# Pairing a Minibinder with a Strand Edge on Adenylosuccinate Synthase

The target was adenylosuccinate synthase from Clostridium, possibly one domain of it. The site posed a mixed chemical problem. The target strand from V39 to I46 offered backbone groups that needed hydrogen-bonding partners, and its side chains alternated between greasy and charged. Around it lay a greasy patch (F9, I19, V22, F30), acids (D40, E42, D102, D164) and a basic residue, K166. A binder had to bury grease and match charge within a few residues of each other.

Target sequence: MLHQNYKYFPHVTPSNTGIENVIELLYDEFNDEETRQAVDIEAIYITRSYLTRHGAGPMPDELKDKPYEKIEDLTNIPNRYQGTLRFGLLNLDLLKENIEADFNKSLNSKFKIRKSLAITCLDQIDDKALYIKDKRKVSSEVNVFIEEIARIIDADKYYLSYGDNKKDIEVR

The starting design was a 68-residue minibinder whose strand 2 paired with that target strand, while helix 1 lay over A118, Y159 and D164.

Starting design: MAIAIVNRERGFAILVKPLDIDEEDREIEDEILSLIINLIKKDKDSEEAEEIRERLEELLREYAERNQ

Every structure and every binding effect described here was predicted by computation; none was measured. Each mutant was compared with the current lead, which at first was the starting design.

## 1. A13Y, D43I, R53I

In the binder's strand 2, A13 paired backbone to backbone with the target's I44. D43, in a loop, came near the target's H54, and R53, on helix 2, packed against its P10. The mutant ranked far worse, and the lead stayed unchanged. The modelled complex was too uncertain for new contacts to be read. Tyrosine put bulk and a hydroxyl where alanine had only a methyl group, which may have hurt, but three mutations changed together.

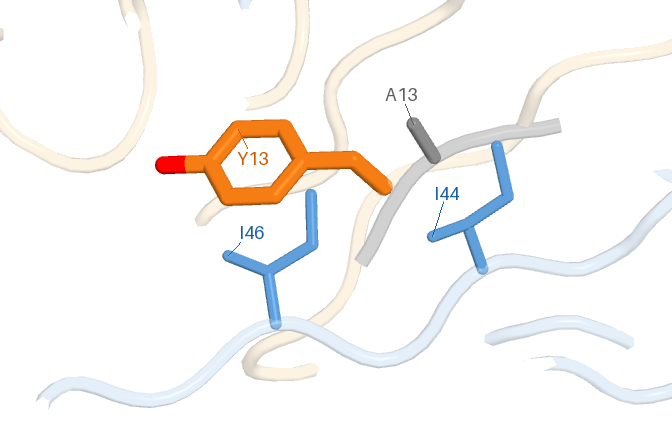
A13Y laid onto the earlier design's pose, with the old side chain in gray, the new one in orange and the target's I44 and I46 in blue. Throughout, dashed lines are the polar contacts of just the one model drawn; the text follows the consensus of the predictions, so the two can differ.

## 2. I37V, D43N, R61Y

I37, on helix 1, packed against the target's A118 and Y159. D43 sat near the target's H54, and R61 had no lasting contact. This mutant ranked worse and was set aside. V37 now met the target's T120 instead, N43 drifted toward N79 and Q82, and Y61 came near M1. Elsewhere, the binder's K41 and K42 lost polar contacts with the target's G163 and D164, while L33 gained I169. Valine is smaller than isoleucine and probably filled the greasy site less well, though its share of the loss is unknown.

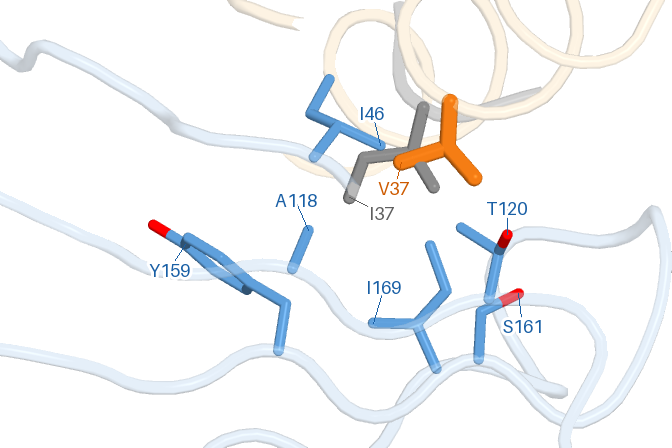
I37V with the target's I46, A118, T120, Y159, S161 and I169.

## 3. I3L, F12H

I3, on strand 1, packed against the target's F30. F12, on strand 2, covered the target's G18, I19 and Y45. The pair ranked worse, so neither mutation was kept. L3 moved to the target's Y6. H12 held G18 and Y45 and its side chain hydrogen-bonded to the backbone of T17, but it lost I19. The binder's N7 also lost its hydrogen bond to the target's T13. Histidine is more polar than phenylalanine, a likely handicap on a greasy surface.

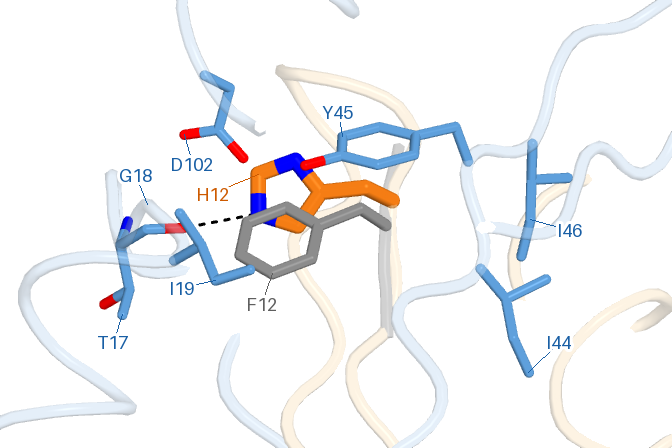
F12H with the target's T17, G18, I19, I44, Y45, I46 and D102.

## 4. A2V, F12W, D43E

A2 lay near the target's Y6, F12 covered G18, I19 and Y45, and D43 approached H54. This mutant ranked about level with the lead, which was retained. W12 packed against the target's G18, V22 and Y45. E43 hydrogen-bonded to H54, though it sat near the like-charged D73, and V2 touched nothing steadily. The binder's R10 lost its salt bridge to the target's D102. Tryptophan is also large and aromatic, which may be why position 12 tolerated it.

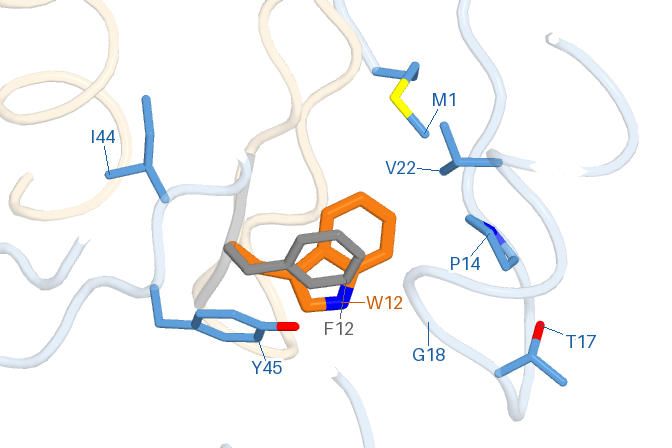
F12W with the target's M1, P14, T17, G18, V22, I44 and Y45.

## 5. R10E, N38R

R10 packed against the target's S15 and T17, hydrogen-bonded to the backbone of T17 and formed a salt bridge with D102. On helix 1, the side chain of N38 hydrogen-bonded to the backbone of the target's D164. The double mutant ranked far worse and was dropped. The binder shifted in its pose, E10 kept no steady contact, and R38 packed against D164 without the hydrogen bond. Reversing the charge at position 10 probably set acid against the target's D102, but the share due to N38R was not separated.

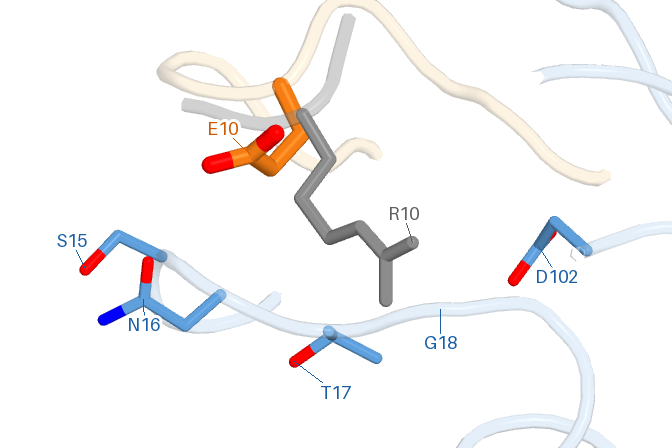
R10E with the target's S15, N16, T17, G18 and D102.

## 6. A4W, I14M, R61F

A4 lay near the target's F9, P10 and H11. I14 packed against I19, V22 and A43, and R61 had no steady partner. The mutant ranked far worse, leaving the lead in place. W4 stayed close only to the target's F9, and F61 found nothing. M14 kept its three contacts and added I41 and I113. The binder's N7 lost its hydrogen bond to T13, but the contacts do not explain so large a drop.

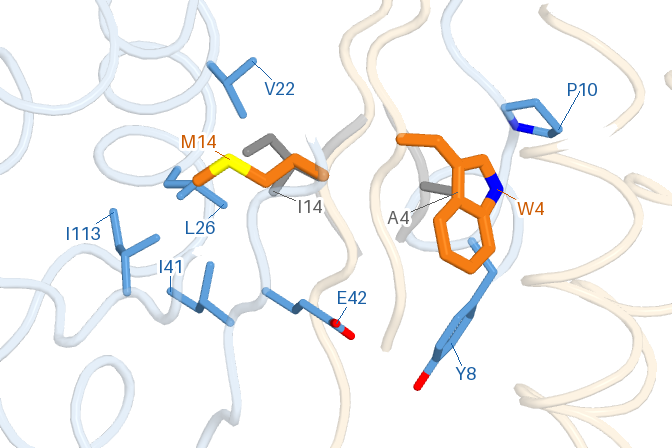
I14M and A4W with the target's Y8, P10, V22, L26, I41, E42 and I113.

## 7. I3M, L19K, R53L

I3 packed against the target's F30. L19, in the loop after strand 2, lay on A38, V39 and D40, and R53 touched P10. This mutant ranked better, and all three mutations were carried into a new lead. K19 kept the contacts of L19, hydrogen-bonded through its side chain to the backbone of the target's Q37 and paired backbone to backbone with A38. M3 moved to the target's H3 and E29, and L53 stayed on P10. Lysine's positive charge plausibly suited the neighborhood of D40, although the three mutations were not tested apart.

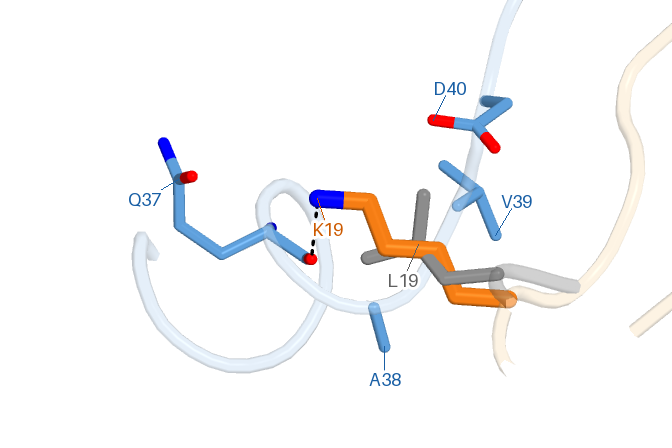
L19K with the target's Q37, A38, V39 and D40.

## 8. E31W, L56S

E31, on helix 1, sat near the target's K166, while L56, on helix 2, made no steady contact in this lead. The mutant ranked far worse, and the lead stood. Its modelled pose was again too uncertain to show what either new residue touched. E31W removed a negative charge near a positive one, a possible but unproven cause.

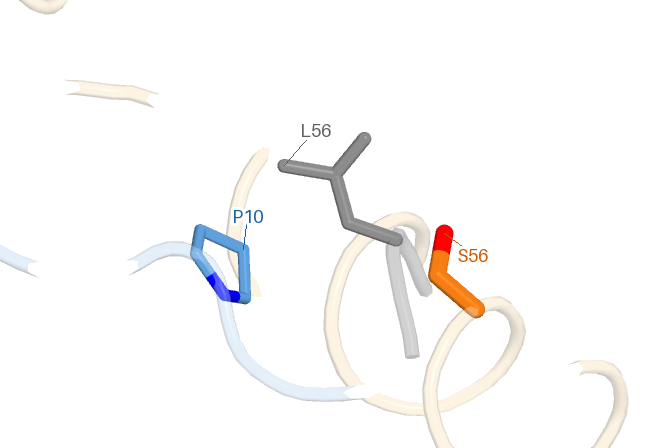
L56S laid onto the earlier design's pose, with the target's P10.

## 9. F12K, K41Q

F12 covered the target's G18, I19, V22 and Y45. K41, on helix 1, bonded through its backbone to R48 and through its side chain to the backbone of G163, and formed a salt bridge with D164. The mutant ranked worse and went no further. K12 kept only Y45 from the greasy set, adding a hydrogen bond to the backbone of T17 and a salt bridge to D102, while the binder's R10 lost its own bridge to D102. Q41 bonded to R48 and T120. Charge in place of grease at position 12 probably cost more than it gained, but uncharged Q41 may also have contributed.

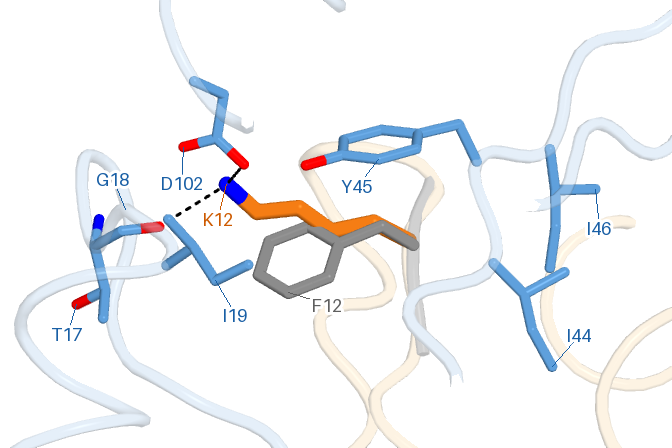
F12K with the target's T17, G18, I19, I44, Y45, I46 and D102.

## 10. A4V, K17R

A4 lay near the target's F9 without packing firmly. K17, on strand 2, paired through its backbone with D40 and formed a salt bridge with E42. This mutant ranked better, and both mutations joined the lead. V4 packed against F9, R17 preserved both of K17's interactions, and the binder's A2 now rested on the target's F30. Valine's larger greasy side chain is the likelier source of the gain, since arginine changed no listed contact.

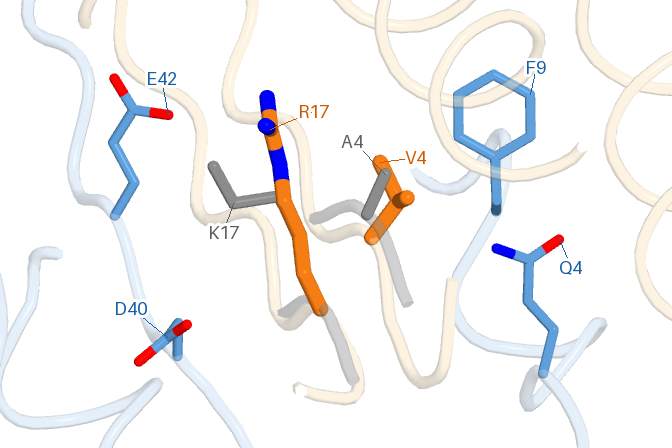
K17R and A4V with the target's Q4, F9, D40 and E42.

## 11. N38T, D43E

The side chain of N38 hydrogen-bonded to the backbone of the target's D164, and D43 lay near H54. The mutant ranked about the same, so the lead was unchanged. T38 kept both the hydrogen bond and the packing at D164, and E43 hydrogen-bonded to H54. Threonine is also small and polar, which probably let it stand in for asparagine.

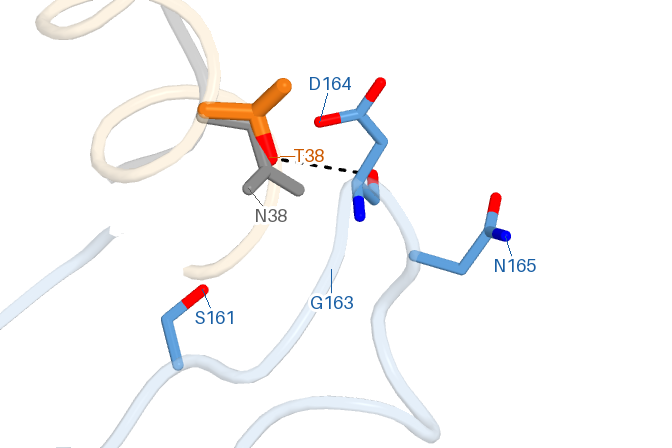
N38T with the target's S161, G163, D164 and N165.

## 12. A2V, F12L, D43E

A2 packed against the target's L2 and F30, F12 against G18, I19 and Y45, and D43 sat near H54. No clear change in rank followed, and the lead was kept. L12 held all three of F12's contacts, V2 kept only F30, and E43 again bonded to H54. Leucine is greasy too, so position 12 apparently did not demand an aromatic ring.

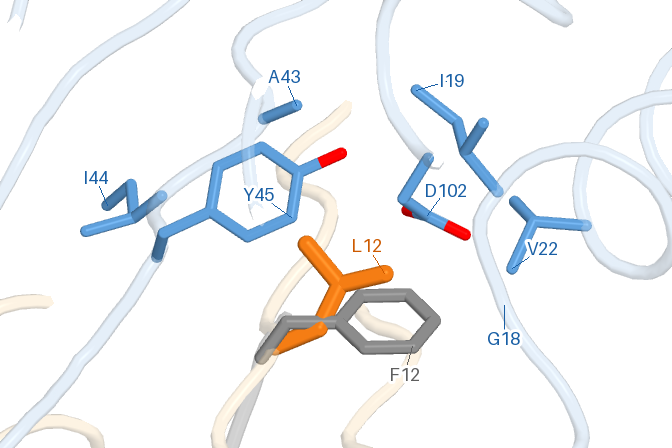
F12L with the target's G18, I19, V22, A43, I44, Y45 and D102.

## 13. A13Q, D30S, L56M

A13 paired backbone to backbone with the target's I44. D30 lay near K166, and L56 had no steady contact. The mutant ranked far worse and was discarded. Q13 kept the backbone pairing and packed against I46, S30 stayed near K166, and M56 touched nothing. The binder's R10 lost its salt bridge to the target's D102, and L15 lost I44. A polar amide against greasy I46 may have been a poor match, but the three mutations cannot be separated.

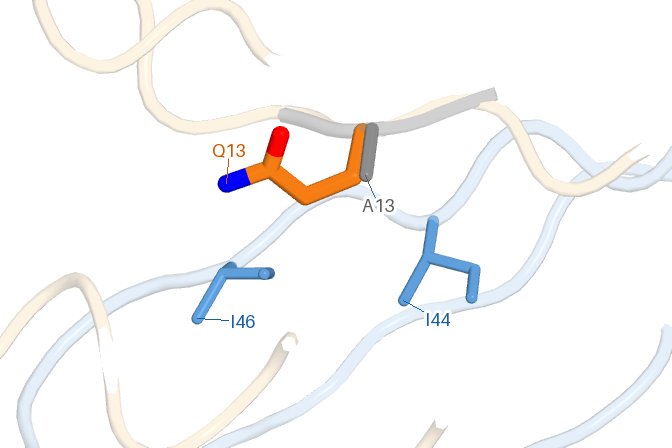
A13Q with the target's I44 and I46.

## 14. I5R, R17K, I36V

I5, on strand 1, packed against the target's V22. R17 held D40 and E42, and I36, on helix 1, approached I46. The mutant ranked level with the lead, which did not change. R5 left V22 for the target's K7 and L25, K17 repeated R17's interactions, and V36 stayed near I46. Lysine and arginine share a positive charge, which probably made them interchangeable beside E42.

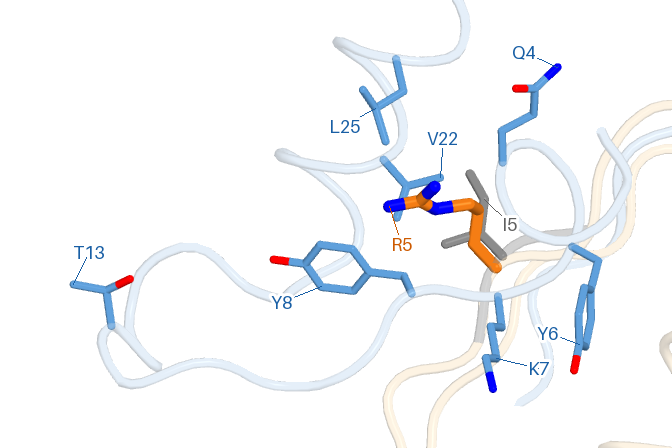
I5R with the target's Q4, Y6, K7, Y8, T13, V22 and L25.

## 15. L33F, E58S, Q68E

L33, on helix 1, packed against the target's I44 and Y159. E58 and Q68 had no steady contacts. This mutant ranked worse, and the lead remained. F33 kept both contacts and added I169, but the binder's I37 lost A118 and Y159 and turned to I46. S58 and E68 still touched nothing. The larger ring may have crowded I37 off its site.

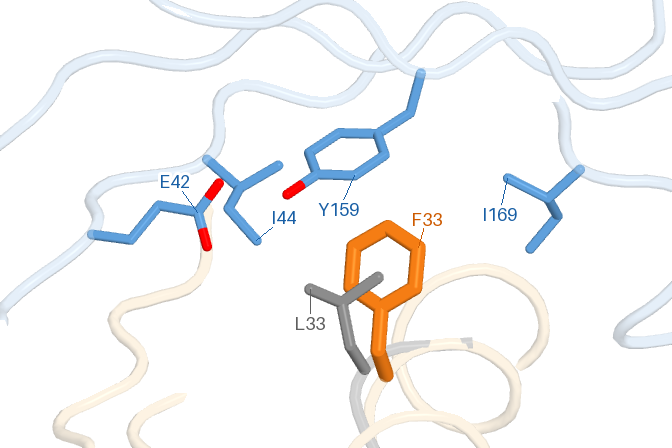
L33F with the target's E42, I44, Y159 and I169.

## 16. A13S, E27K, E58P

A13 paired with the target's I44, E27 lay near K166, and E58 had no steady contact. The mutant ranked far worse and was not kept. S13 preserved the backbone pairing, K27 stayed near K166, and P58 made no contact. The binder's L15 lost I44, while E31 gained a salt bridge to K166. K27 brought one positive charge toward another, a possible contributor, but nothing isolates it from the other two mutations.

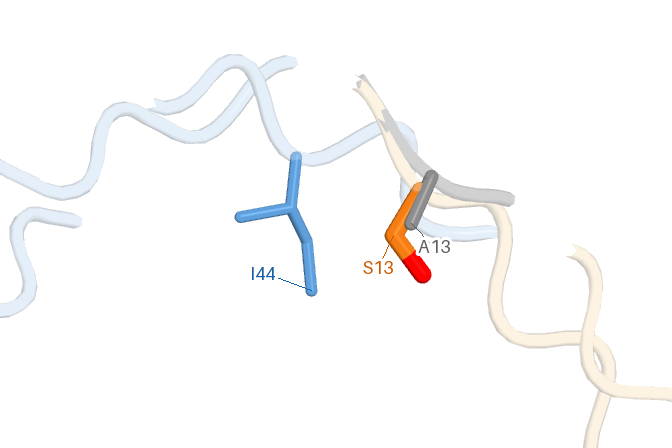
A13S with the target's I44.

## 17. I5F, N38T

I5 packed against the target's V22, and N38 held D164 as before. The mutant ranked about the same and did not replace the lead. F5 reached H11, T13, V22, L25 and L26, while T38 kept its hydrogen bond and packing at D164. The binder's A2 lost F30. The extra greasy contact brought no predicted gain, and the contacts do not settle why.

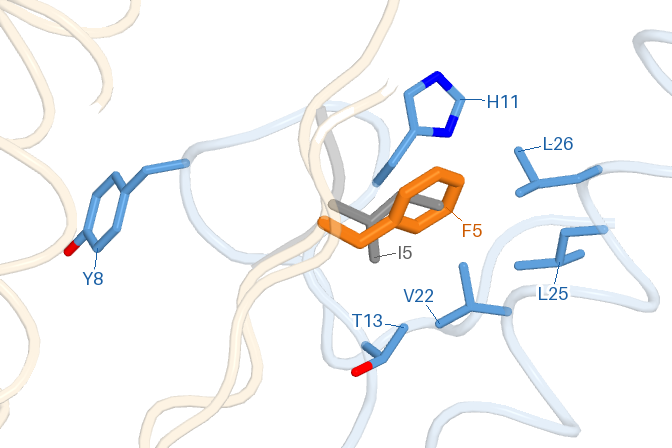
I5F with the target's Y8, H11, T13, V22, L25 and L26.

## 18. V6I, D43E

V6, on strand 1, lay near the target's H11, V12 and T13, and D43 near H54. Again the rank barely moved, and the lead held. I6 packed against P10 and paired backbone to backbone with H11, and E43 hydrogen-bonded to H54. The binder's A2 lost F30, which may have offset these gains.

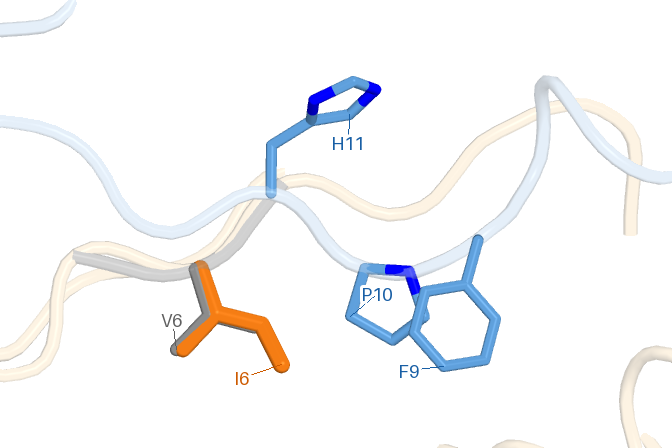
V6I with the target's F9, P10 and H11.

## 19. V4A, R17K, K19L

This mutant restored three residues of the starting design. V4 had packed against the target's F9, R17 had held D40 and E42, and K19 had bonded to Q37 and A38 while packing against A38, V39 and D40. It ranked worse, so all three earlier mutations stayed. A4 lost F9, and L19 kept its packing but neither hydrogen bond. K17 added a salt bridge to D40 but lay near the like-charged R114. Leucine has no polar group to replace lysine's side-chain bond, a probable part of the loss.

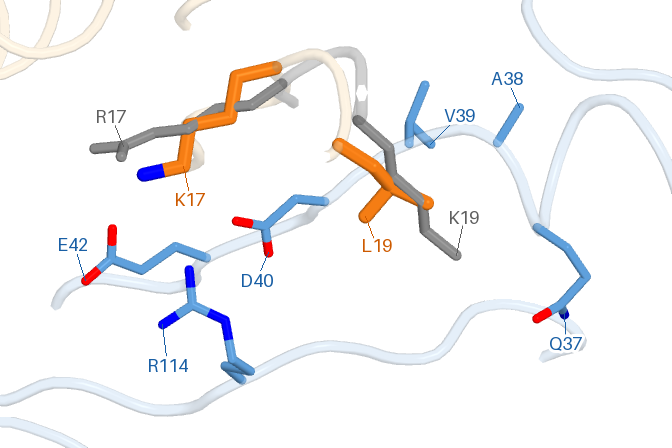
K19L and R17K with the target's Q37, A38, V39, D40, E42 and R114.

## The final design

The last lead was the best design overall. It carried I3M, A4V, K17R, L19K and R53L, and ranked better than the starting design.

Final design: MAMVIVNRERGFAILVRPKDIDEEDREIEDEILSLIINLIKKDKDSEEAEEILERLEELLREYAERNQ

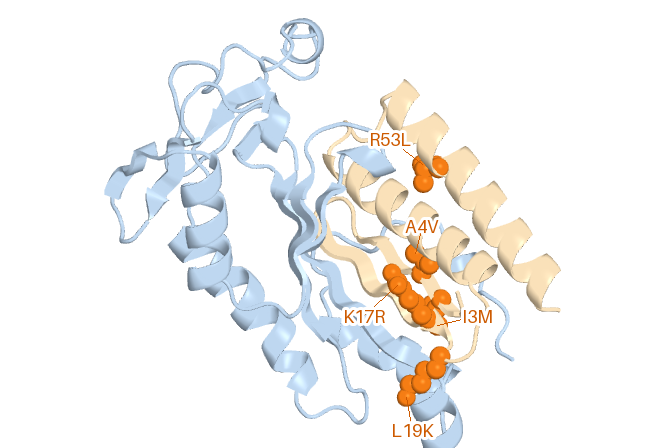
The whole final complex, with the target in pale blue, the binder in pale orange and the side chains that differ from the start as orange spheres.

## What this target wants from a binder

The predictions favor a binder strand paired with the target's D40 to I46, with small A13 at its center. All three replacements there ranked far worse, though always alongside other mutations. Position 12 needs a greasy side chain over G18 and Y45: phenylalanine, tryptophan and leucine ranked alike, while histidine and lysine appeared only in mutants that ranked worse.

Positive charge is favored where the target is acidic: R10 for D102, lysine or arginine at 17 for E42, K19 beside D40, and K41 for D164. Acid at position 10 is best avoided. Near K166, the binder's acids look worth keeping, though that evidence is mixed with other changes.

Valine at 4 suits F9, and L33 and I37 are best left as a greasy pair over Y159. Position 38 wants a small polar side chain, asparagine or threonine. Position 5 is permissive, and glutamate can replace D43 without a clear gain or loss. Added contacts alone were a poor guide: several mutants gained them and still ranked no better.